# Antibody Fv design against a PC4 C-terminal domain-containing protein

The target was the transcriptional coactivator p15 (PC4) C-terminal domain-containing protein from Lichenibacterium minor.

Target sequence: MRSSSPPTLVAHVGSIIKGRRESIEVALRRSNDRIALDLRIFAIHGEERTPTSRGVCVPLVDIRSMRRLLAEADAQAVALGLLPAGGAE

Starting Fv, numbered sequentially along each chain: VH: EVQLVESGGGLVQPGRSLTLSCGASGFTISTDYMHWVRQAPGKGLEWVSGIFGYGGNTGYADSVKGRFIISRDNAKNSLYLHMRSLTAEDTALYYCAKQRESQYYVIQGLRYWGQGTLVTVSS VL: QSVLTQPPSVSAAPGQKVAISCSGSTSDFEYRPVSWYQQFPGTAPKLLLYDNSFRPSGIPDRFSGSKSGTSATLGITGLQTGDEAVYFCSTQGFNLTSYLFGGGTKLTVL

Computed backbone of the complex, before any changes:
């Protein structure tokens, strides 16, 4: 039996594997009639992954702003020599 | 668990149409990530088309765009591939395949496969 | 889009190990998760590894995967004659339903 109101998966966007024990799962989720982009660390146990409290929800209205900020972060990381140039637009 | 059974293959003439079906069981998730993958005799695997969610997002390989339509019938728990304007290059064993889903995420690999249905396009 | 390159064949004796490579031709390959499939003659492909290195339940740990830069590798140790099959690598696009497969590598165990 599950408790009330877990976030509903609307669309799974993708995963970034941090190692054998953690991933970052990126998905659109519905909670309390709101859709948000969820970027969240999941703990990996064999074939299963479970959500942790470490994450952020970006409201749907802010997704385009987040995309712009991530592109700027990428550009600044390249300018600082922390990432190689290319790939990001 | 999840079982996938394809049907509808057969011998057809070039230029004709054919609809493949994939009956699914053990499928209980509100989103699904299902795909058609084909394999020409003695050749490798080629992704053909995919669908996810409530059928709102679909994708097609360039070789089949405009000719093939993927669809799903929730009441019958079935996936379809409607193929038009078939050519000899479409001759292949067609697999239905599915990604593993959970409440919170989807695994990107194709976890479940049917045994395929053969389509032969020949005059 | 046939940008995943695999050797057409590899071979080794029982008990030995092999590595099967998968190369992407684009710079974004480094960021695409790789899956591996095993296919015996007359059967459907079977998912062997996903997310570069993770095994589904039922896959023994003598199958391993890694990915670095523009290349991914399937490693098989303790080779058995039952491992003789064709092995395919694959990637999936970000937020796309598409898959791209390598041409396959036929493993012969002699």
């Amino acid at each position: 039996m599950r408790s009330s109101s877990p976030p509903t998966l609307v669309a799974h966007v993708g995963s970034i594997i941090k190692g054998r024990r953690e991933s970052i799962e990126v998905a659109l989720r519905r909670s309390n009639d709101r859709i948000a982009l969820d970027l969240r660390i999941f703990a990996i146990h064999g074939e299963e992954r479970t959500p942790t409290s470490r994450g952020v929800c970006v409201p749907l209205v802010d997704i385009r702003s987040m995309r712009r900020l991530l592109a700027e972060a990428d550009a600044q990381a390249v300018a600082l020599g922390l990432l190689p140039a290319g790939g990001a637009e | 668990e999840v079982q996938l059974v394809e049907s509808g293959g057969g011998l057809v003439q070039p230029g004709r149409s054919l609809t493949l079906s994939c009956g699914a069981s053990g499928f209980t998730i509100s989103t699904d990530y299902m795909h058609w993958v084909r394999q020409a005799p003695g050749k490798g695997l080629e992704w053909v088309s995919g669908i996810f969610g409530y059928g709102g997002n679909t994708g097609y390989a360039d070789s089949v765009k405009g000719r093939f339509i993927i669809s799903r019938d929730n009441a019958k728990n079935s996936l379809y591939l409607h193929m038009r304007s078939l050519t000899a290059e479409d001759t292949a064993l067609y697999y239905c395949a599915k990604q593993r889903e959970s409440q919170y995420y989807v695994i990107q690999g194709l976890r479940y496969w049917g045994q395929g249905t053969l389509v032969t396009v020949s005059s | 889009q046939s940008v995943l390159t695999q050797p057409p064949s590899v071979s080794a004796a029982p008990g030995q190990k092999v590595a099967i490579s998968c190369s992407g031709s684009t710079s974004d390959f480094e960021y695409r998760p790789v899956s591996w499939y095993q296919q015996f003659p007359g059967t459907a492909p079977k998912l062997l590894l996903y997310d570069n290195s993770f095994r589904p339940s039922g896959i023994p740990d003598r199958f391993s995967g890694s990915k670095s830069g523009t290349s991914a590798t399937l490693g098989i140790t303790g080779l058995q004659t039952g491992d003789e099959a064709v092995y395919f690598c694959s990637t999936q696009g970000f937020n796309l339903t598409s898959y791209l497969f390598g041409g396959g590598t036929k493993l012969t165990v002699l």

All structures and binding effects here were model predictions, and experiments might show otherwise.

## Trial 1: VL position 56

The substitution was aspartate in place of VL Pro56, a CDR-L2 residue that only grazed target Glu47. Following it, the binder was predicted to bind less tightly, and the starting design remained the running best.

The variant could not be placed reliably on the target. Proline restricts the backbone, so it may have held the loop in shape despite touching so little. A carboxylate beside Glu47 could have added repulsion.

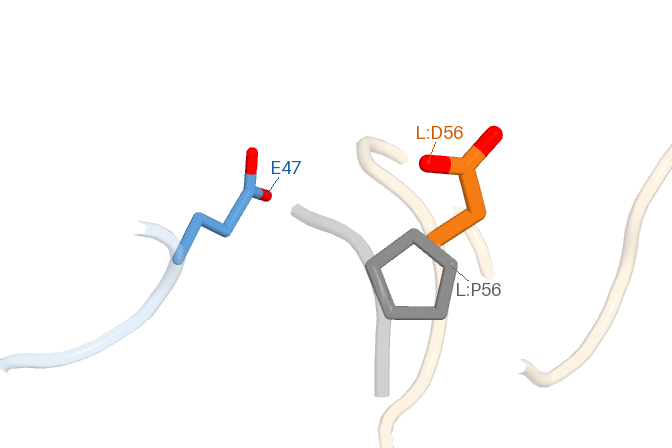
Aspartate in place of VL Pro56 near target Glu47, with the old side chain gray, the new one orange and target residues blue. Dashes in these pictures mark polar contacts in a single prediction; some don't hold up in repeat predictions, and the text doesn't count them.

## Trial 2: VH position 107, VL positions 54 and 95

This trial put valine in place of VH Ile107, tyrosine in place of VL Phe54 and histidine in place of VL Asn95. Ile107 brushed target Arg49, Phe54 lay against target Ile17, Arg20 and Ile44, and Asn95 made no lasting contact. The variant bound more weakly in the model and was dropped.

Neither Val107 nor His95 engaged the target. Tyr54 kept Ile44 and hydrogen-bonded to the backbone of target Gly19 and Arg20, but no longer packed against Ile17 or Arg20. Trading nonpolar contact for hydrogen bonds may have been costly, though no substitution was isolated.

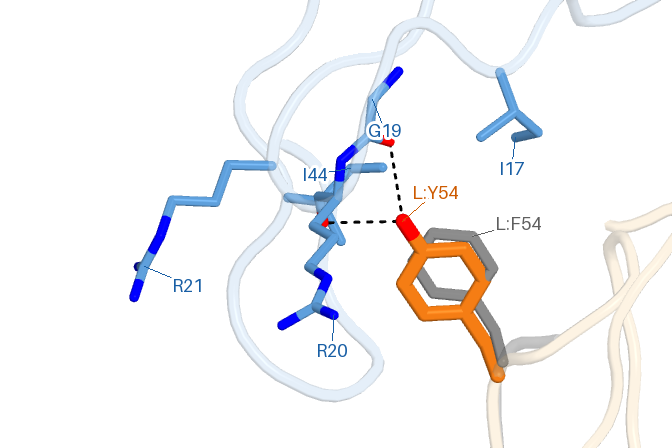
Tyrosine in place of VL Phe54, with target Ile17, Gly19, Arg20 and Ile44.

## Trial 3: VH position 102

Lysine went in place of VH Ser102, a CDR-H3 residue in marginal contact with target Leu9. Predicted binding stayed about where it was, so the running best was unchanged.

Lys102 formed a salt bridge with target Glu48, while VL Pro33 and Leu96 reached target Ile17 and His12, respectively. However, VH Arg100 and Tyr105 lost their bonds to Glu48, and Arg100 also let go of the target Glu47 backbone. The lysine seemed to replace existing partners of Glu48, leaving little net gain.

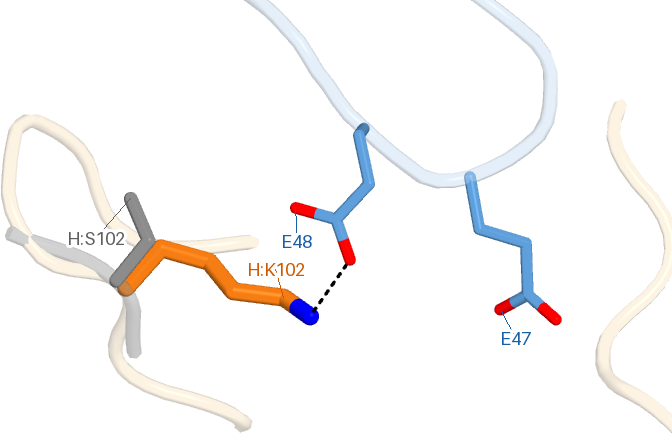
Lysine in place of VH Ser102, with target Glu47 and Glu48.

## Trial 4: VH position 107

The substitution was leucine in place of VH Ile107, which made only glancing contact with target Arg49 from CDR-H3. Its computed effect on binding was favorable, and the variant became the running best.

Leu107 nestled against target Glu47 and Arg49. Elsewhere, VH Phe52 gained contact with target Ala11, and VH Gln103 with target Thr8. VH Tyr105 settled against target Glu48, giving up Glu25 and a hydrogen bond to the Arg49 backbone. Leucine branches farther from the backbone than isoleucine or valine, which probably let it reach the nonpolar stems of the two charged side chains.

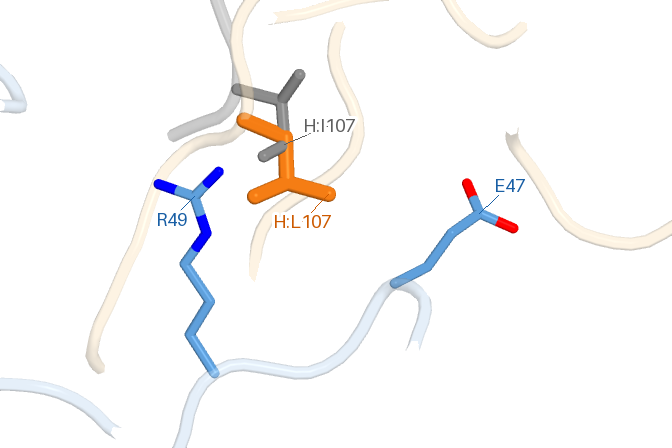
Leucine in place of VH Ile107, with target Glu47 and Arg49.

## Trial 5: VH positions 106 and 111, VL position 56

This variant had methionine in place of VH Val106, lysine in place of VH Arg111 and asparagine in place of VL Pro56. Val106 rested on target His12, Arg111 packed and formed a salt bridge with target Glu47, and Pro56 skimmed the same glutamate. The predicted result was a large loss relative to the running best, which was retained.

No dependable binding arrangement emerged. Methionine may have crowded His12, and lysine offers fewer hydrogen bonds than arginine. Removing Pro56, already unfavorable in trial 1, may also have contributed.

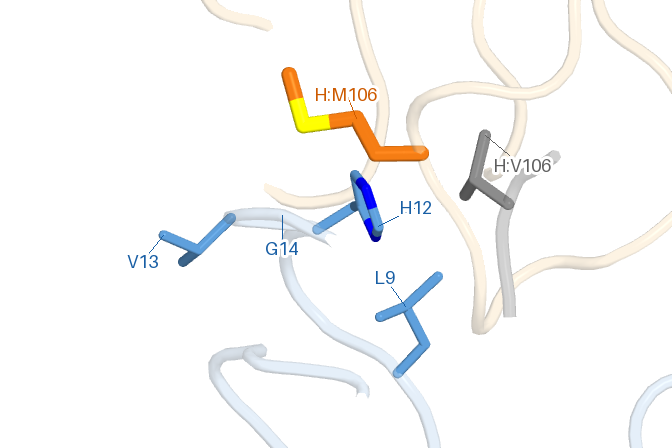
Methionine in place of VH Val106, laid onto the earlier design's pose, with target Leu9, His12, Val13 and Gly14.

## Trial 6: VH positions 33, 103 and 107

The substitutions were threonine in place of VH Tyr33, lysine in place of VH Gln103 and isoleucine in place of VH Leu107. Tyr33 lay against target His12 and hydrogen-bonded to its backbone. Gln103 touched target Thr8 and paired backbones with Leu9, while Leu107 covered target Glu47 and Arg49. Binding was expected to be far poorer, and none was kept.

Lys103 preserved both of glutamine's interactions, but Thr33 fell short of the target and Ile107 only brushed its partners. VL Tyr50 also lost its hydrogen bond to target Gly46. Losing the tyrosine's reach and undoing trial 4 were the likeliest causes.

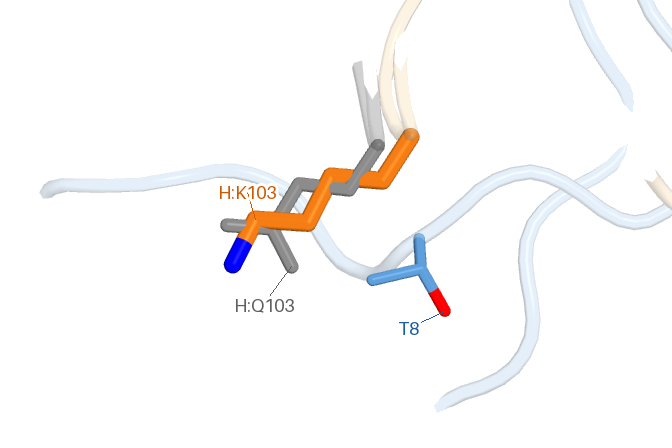
Lysine in place of VH Gln103, with target Thr8.

## Trial 7: VH positions 104 and 105, VL position 51

This trial put tryptophan in place of VH Tyr104, arginine in place of VH Tyr105 and tyrosine in place of VL Asp51. Tyr104 spread across target Pro6, Pro7, Thr8, Phe42 and Pro51, and its backbone bonded to Arg29. Tyr105 hydrogen-bonded to target Glu48 and the Glu47 backbone while lying against Glu48 and Arg49. Asp51 touched target Ile17 and formed a salt bridge with Arg49. The binder was predicted to bind much less tightly, and the running best stood.

The model found no convincing complex. Two well-fitted rings and the countercharge to Arg49 changed together, so any of the three could have been responsible.

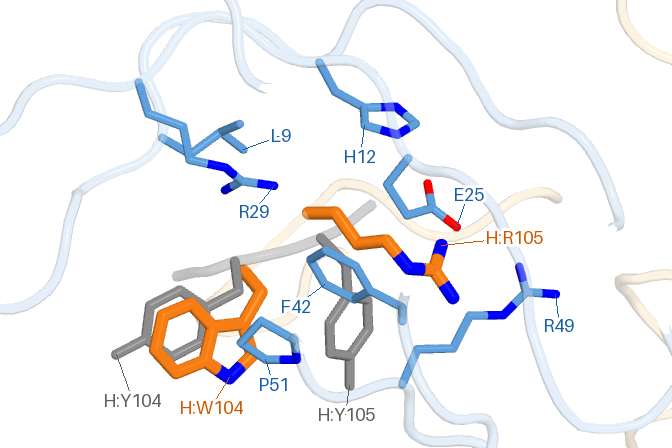
Tryptophan in place of VH Tyr104 and arginine in place of VH Tyr105, with target residues including Arg29, Phe42, Arg49 and Pro51.

## Trial 8: VH position 33, VL positions 54 and 57

Tryptophan went in place of VH Tyr33, asparagine in place of VL Phe54 and glycine in place of VL Ser57. Tyr33 held target His12, Phe54 covered target Ile17, Arg20 and Ile44, and the Ser57 backbone bonded to target Glu47. In the prediction, this variant bound far more weakly, and it was set aside.

Its position on the target was uncertain. Tryptophan lacks tyrosine's hydroxyl, asparagine is a poor cover for two isoleucines, and glycine may have loosened CDR-L2. These effects could not be separated.

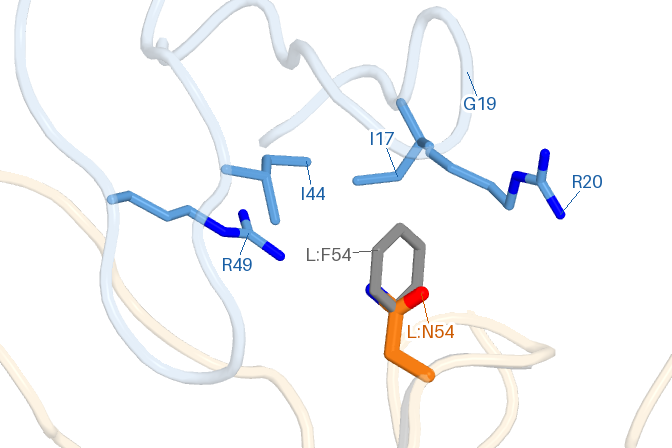
Asparagine in place of VL Phe54, laid onto the earlier design's pose, with target Ile17, Arg20 and Ile44.

## Trial 9: VH position 100, VL positions 51 and 56

The variant carried glutamate in place of VH Arg100, glycine in place of VL Asp51 and glycine in place of VL Pro56. Arg100 formed a salt bridge with target Glu48, leaned on Glu47 and bonded to its backbone. Asp51 met target Ile17 and Arg49, and Pro56 just reached Glu47. Modelled binding got much worse, so nothing was carried forward.

No trustworthy placement was obtained. The substitutions removed two salt-bridge partners and put a negative charge by two target glutamates, a plausible source of repulsion. The glycines probably also made CDR-L2 more flexible.

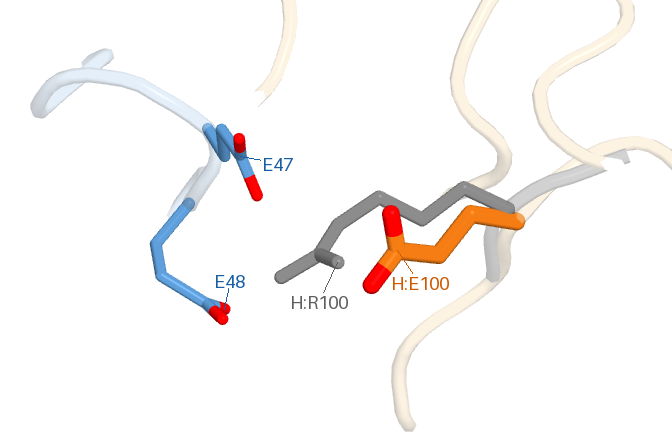
Glutamate in place of VH Arg100, with target Glu47 and Glu48.

## Trial 10: VH positions 104 and 105, VL position 56

This trial put asparagine in place of VH Tyr104, aspartate in place of VH Tyr105 and lysine in place of VL Pro56. Tyr104 covered target Pro6 to Thr8, Phe42 and Pro51, Tyr105 engaged target Glu47 to Arg49, and Pro56 grazed Glu47. The predicted effect was strongly unfavorable, leaving the running best in place.

The model could not settle on a bound structure. Small polar residues presumably could not replace the rings' broad surfaces. Since larger residues had also fared poorly in trial 7, tyrosine's particular shape may have mattered, although both trials changed CDR-L2 as well.

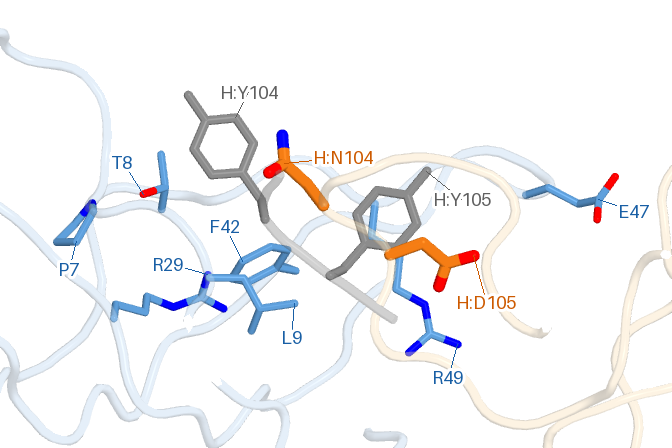
Asparagine in place of VH Tyr104 and aspartate in place of VH Tyr105, laid onto the earlier design's pose, with target Pro7, Thr8, Phe42, Glu47 and Arg49.

## Trial 11: VL positions 33, 95 and 96

The substitutions were leucine in place of VL Pro33 in CDR-L1, and glycines in place of VL Asn95 and Leu96 in CDR-L3. None of the old residues touched the target consistently. The computed result was a gain over the running best, and all three were carried forward.

Leu33 reached target Ile17, and Gly95 made a backbone-to-backbone hydrogen bond with target Val13. Gly96 stayed out of contact. VH Tyr54 gained packing and a backbone hydrogen bond with target Val10, while VH Phe52 left target Ala11. Leucine suited the nonpolar Ile17, and the glycines may have let CDR-L3 approach the target strand, but the credit belonged to the set.

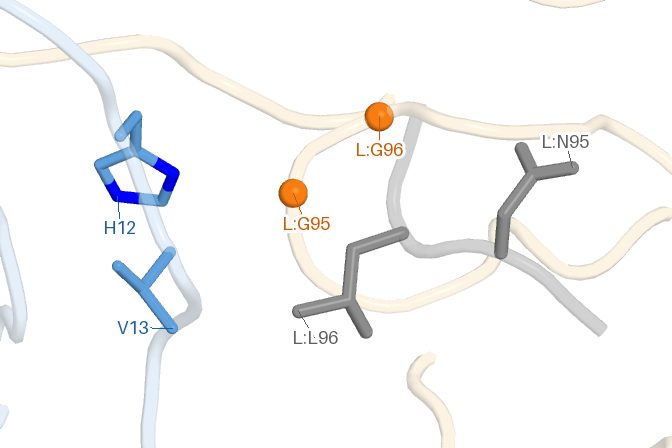
Glycines in place of VL Asn95 and Leu96, with the old binder laid onto the new pose beside target His12 and Val13.

## Trial 12: VH position 100

Lysine went in place of VH Arg100, which formed a salt bridge with target Glu48 and both packed against Glu47 and bonded to its backbone. Binding was expected to be comparable, and the running best kept its arginine.

Lys100 retained the salt bridge and the packing but not the hydrogen bond. Taken with trial 9, this suggested that a long, positive side chain mattered more than that bond.

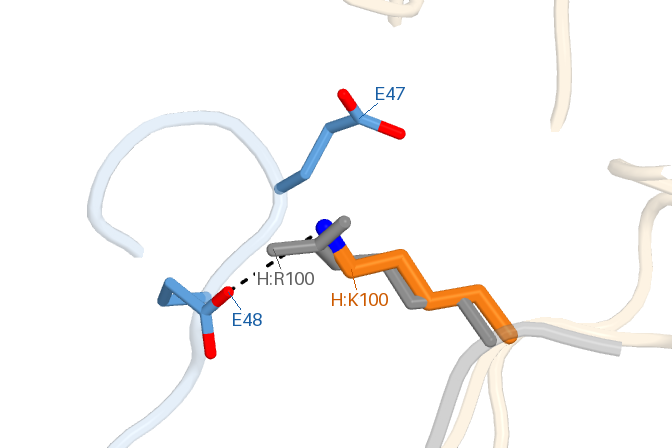
Lysine in place of VH Arg100, with target Glu47 and Glu48.

## Trial 13: VH position 105, VL positions 26 and 51

This variant had arginine in place of VH Tyr105, methionine in place of VL Thr26 and leucine in place of VL Asp51. Tyr105 engaged target Glu47 to Arg49, Thr26 had no regular partner, and Asp51 touched target Ile17 and paired with Arg49. The binder was predicted to bind far less tightly and was not kept.

The complex was poorly defined. As in trial 7, the variant brought a positive charge toward Arg49 while removing its acidic partner, which may have outweighed any attraction to the target's glutamates.

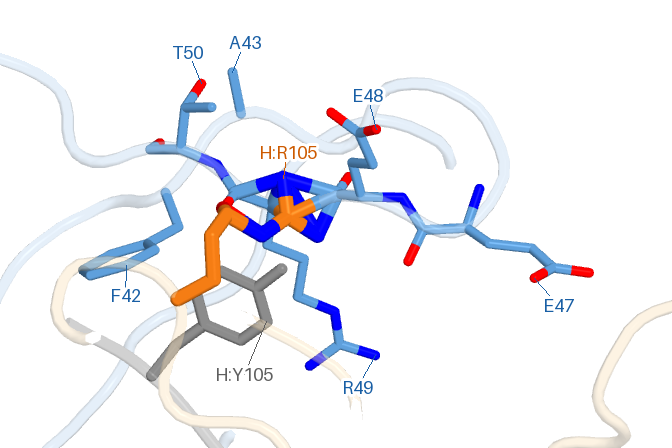
Arginine in place of VH Tyr105, with target Phe42, Glu47, Glu48 and Arg49.

## Trial 14: VL position 50

The substitution was glutamate in place of VL Tyr50, a framework residue that lay against target Glu47 and hydrogen-bonded to the Gly46 backbone. The modelled variant bound much more weakly, and the tyrosine stayed.

Glu50 made no persistent contact. VH Tyr105 also lost its bond to the Glu47 backbone and its packing against Glu48, and VH Leu107 lost Glu47. Replacing the ring with a like charge probably unsettled the whole group of contacts around this acidic turn.

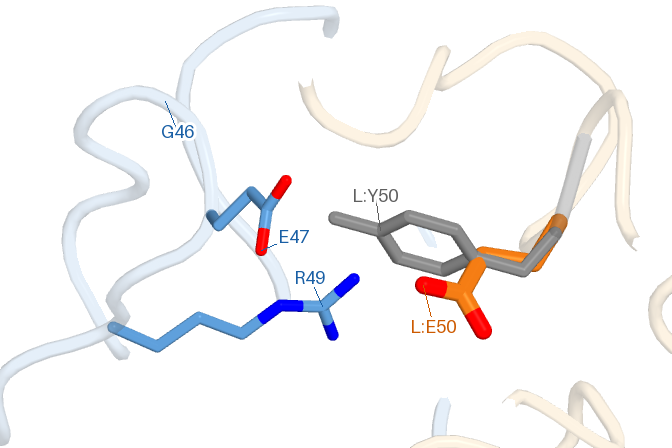
Glutamate in place of VL Tyr50, with target Gly46, Glu47 and Arg49.

## Trial 15: VH position 101

Glutamine went in place of VH Glu101, a CDR-H3 residue with no sustained target contact. Predicted binding got better, and the variant became the running best.

Gln101 did not engage the target either, so its contacts did not explain the gain. Removing a negative charge from the loop that bound target Glu47 and Glu48 may have helped indirectly.

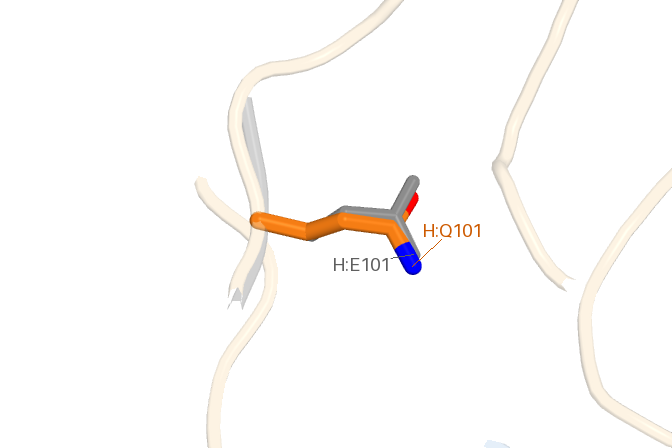
Glutamine in place of VH Glu101, with no target residue close enough to be drawn.

## Overall best design

The design from trial 15 was the best overall, with a confidently modelled interface and far better predicted binding than the start. It carried VH Gln101 and Leu107, and VL Leu33, Gly95 and Gly96.

Final sequence: VH: EVQLVESGGGLVQPGRSLTLSCGASGFTISTDYMHWVRQAPGKGLEWVSGIFGYGGNTGYADSVKGRFIISRDNAKNSLYLHMRSLTAEDTALYYCAKQRQSQYYVLQGLRYWGQGTLVTVSS VL: QSVLTQPPSVSAAPGQKVAISCSGSTSDFEYRLVSWYQQFPGTAPKLLLYDNSFRPSGIPDRFSGSKSGTSATLGITGLQTGDEAVYFCSTQGFGGTSYLFGGGTKLTVL

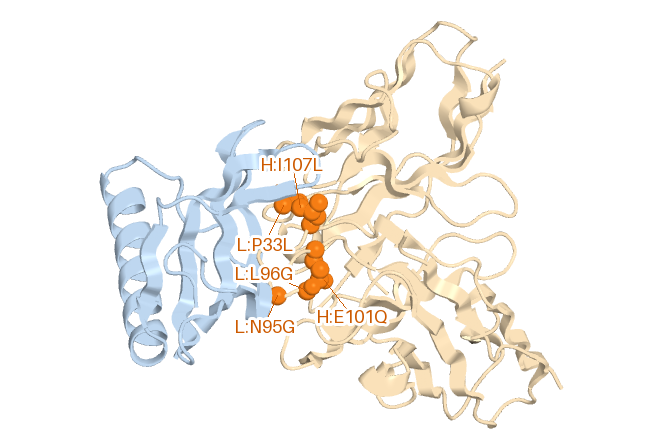
The whole final complex, with the target pale blue, the binder pale orange and side chains that differ from the start as orange spheres.

## What the target wanted from a binder

Around target Gly46 to Arg49, the predictions favored complementary charges combined with close packing. That meant arginine or lysine at VH 100, leucine at VH 107 and tyrosine at VL 50. The best design also kept VH Arg111 against Glu47, VL Asp51 against Arg49, and VH Tyr104 and Tyr105 over Phe42 and its neighbors, though these four were changed only in combination.

Along target Thr8 to Val13, the favored design made backbone hydrogen bonds through VH Tyr33, Tyr54 and Gln103 and VL Gly95, with VH Val106 against His12. Target Ile17 and Ile44 were met by nonpolar side chains, VL Leu33 and Phe54 on the first and Phe54 on the second.

The predictions argued against acidic residues near Glu47 and Glu48, replacing the interface tyrosines, and removing VL Pro56, as every variant lacking that proline fared worse. An extra positive charge aimed at the already paired Glu48 brought no predicted gain.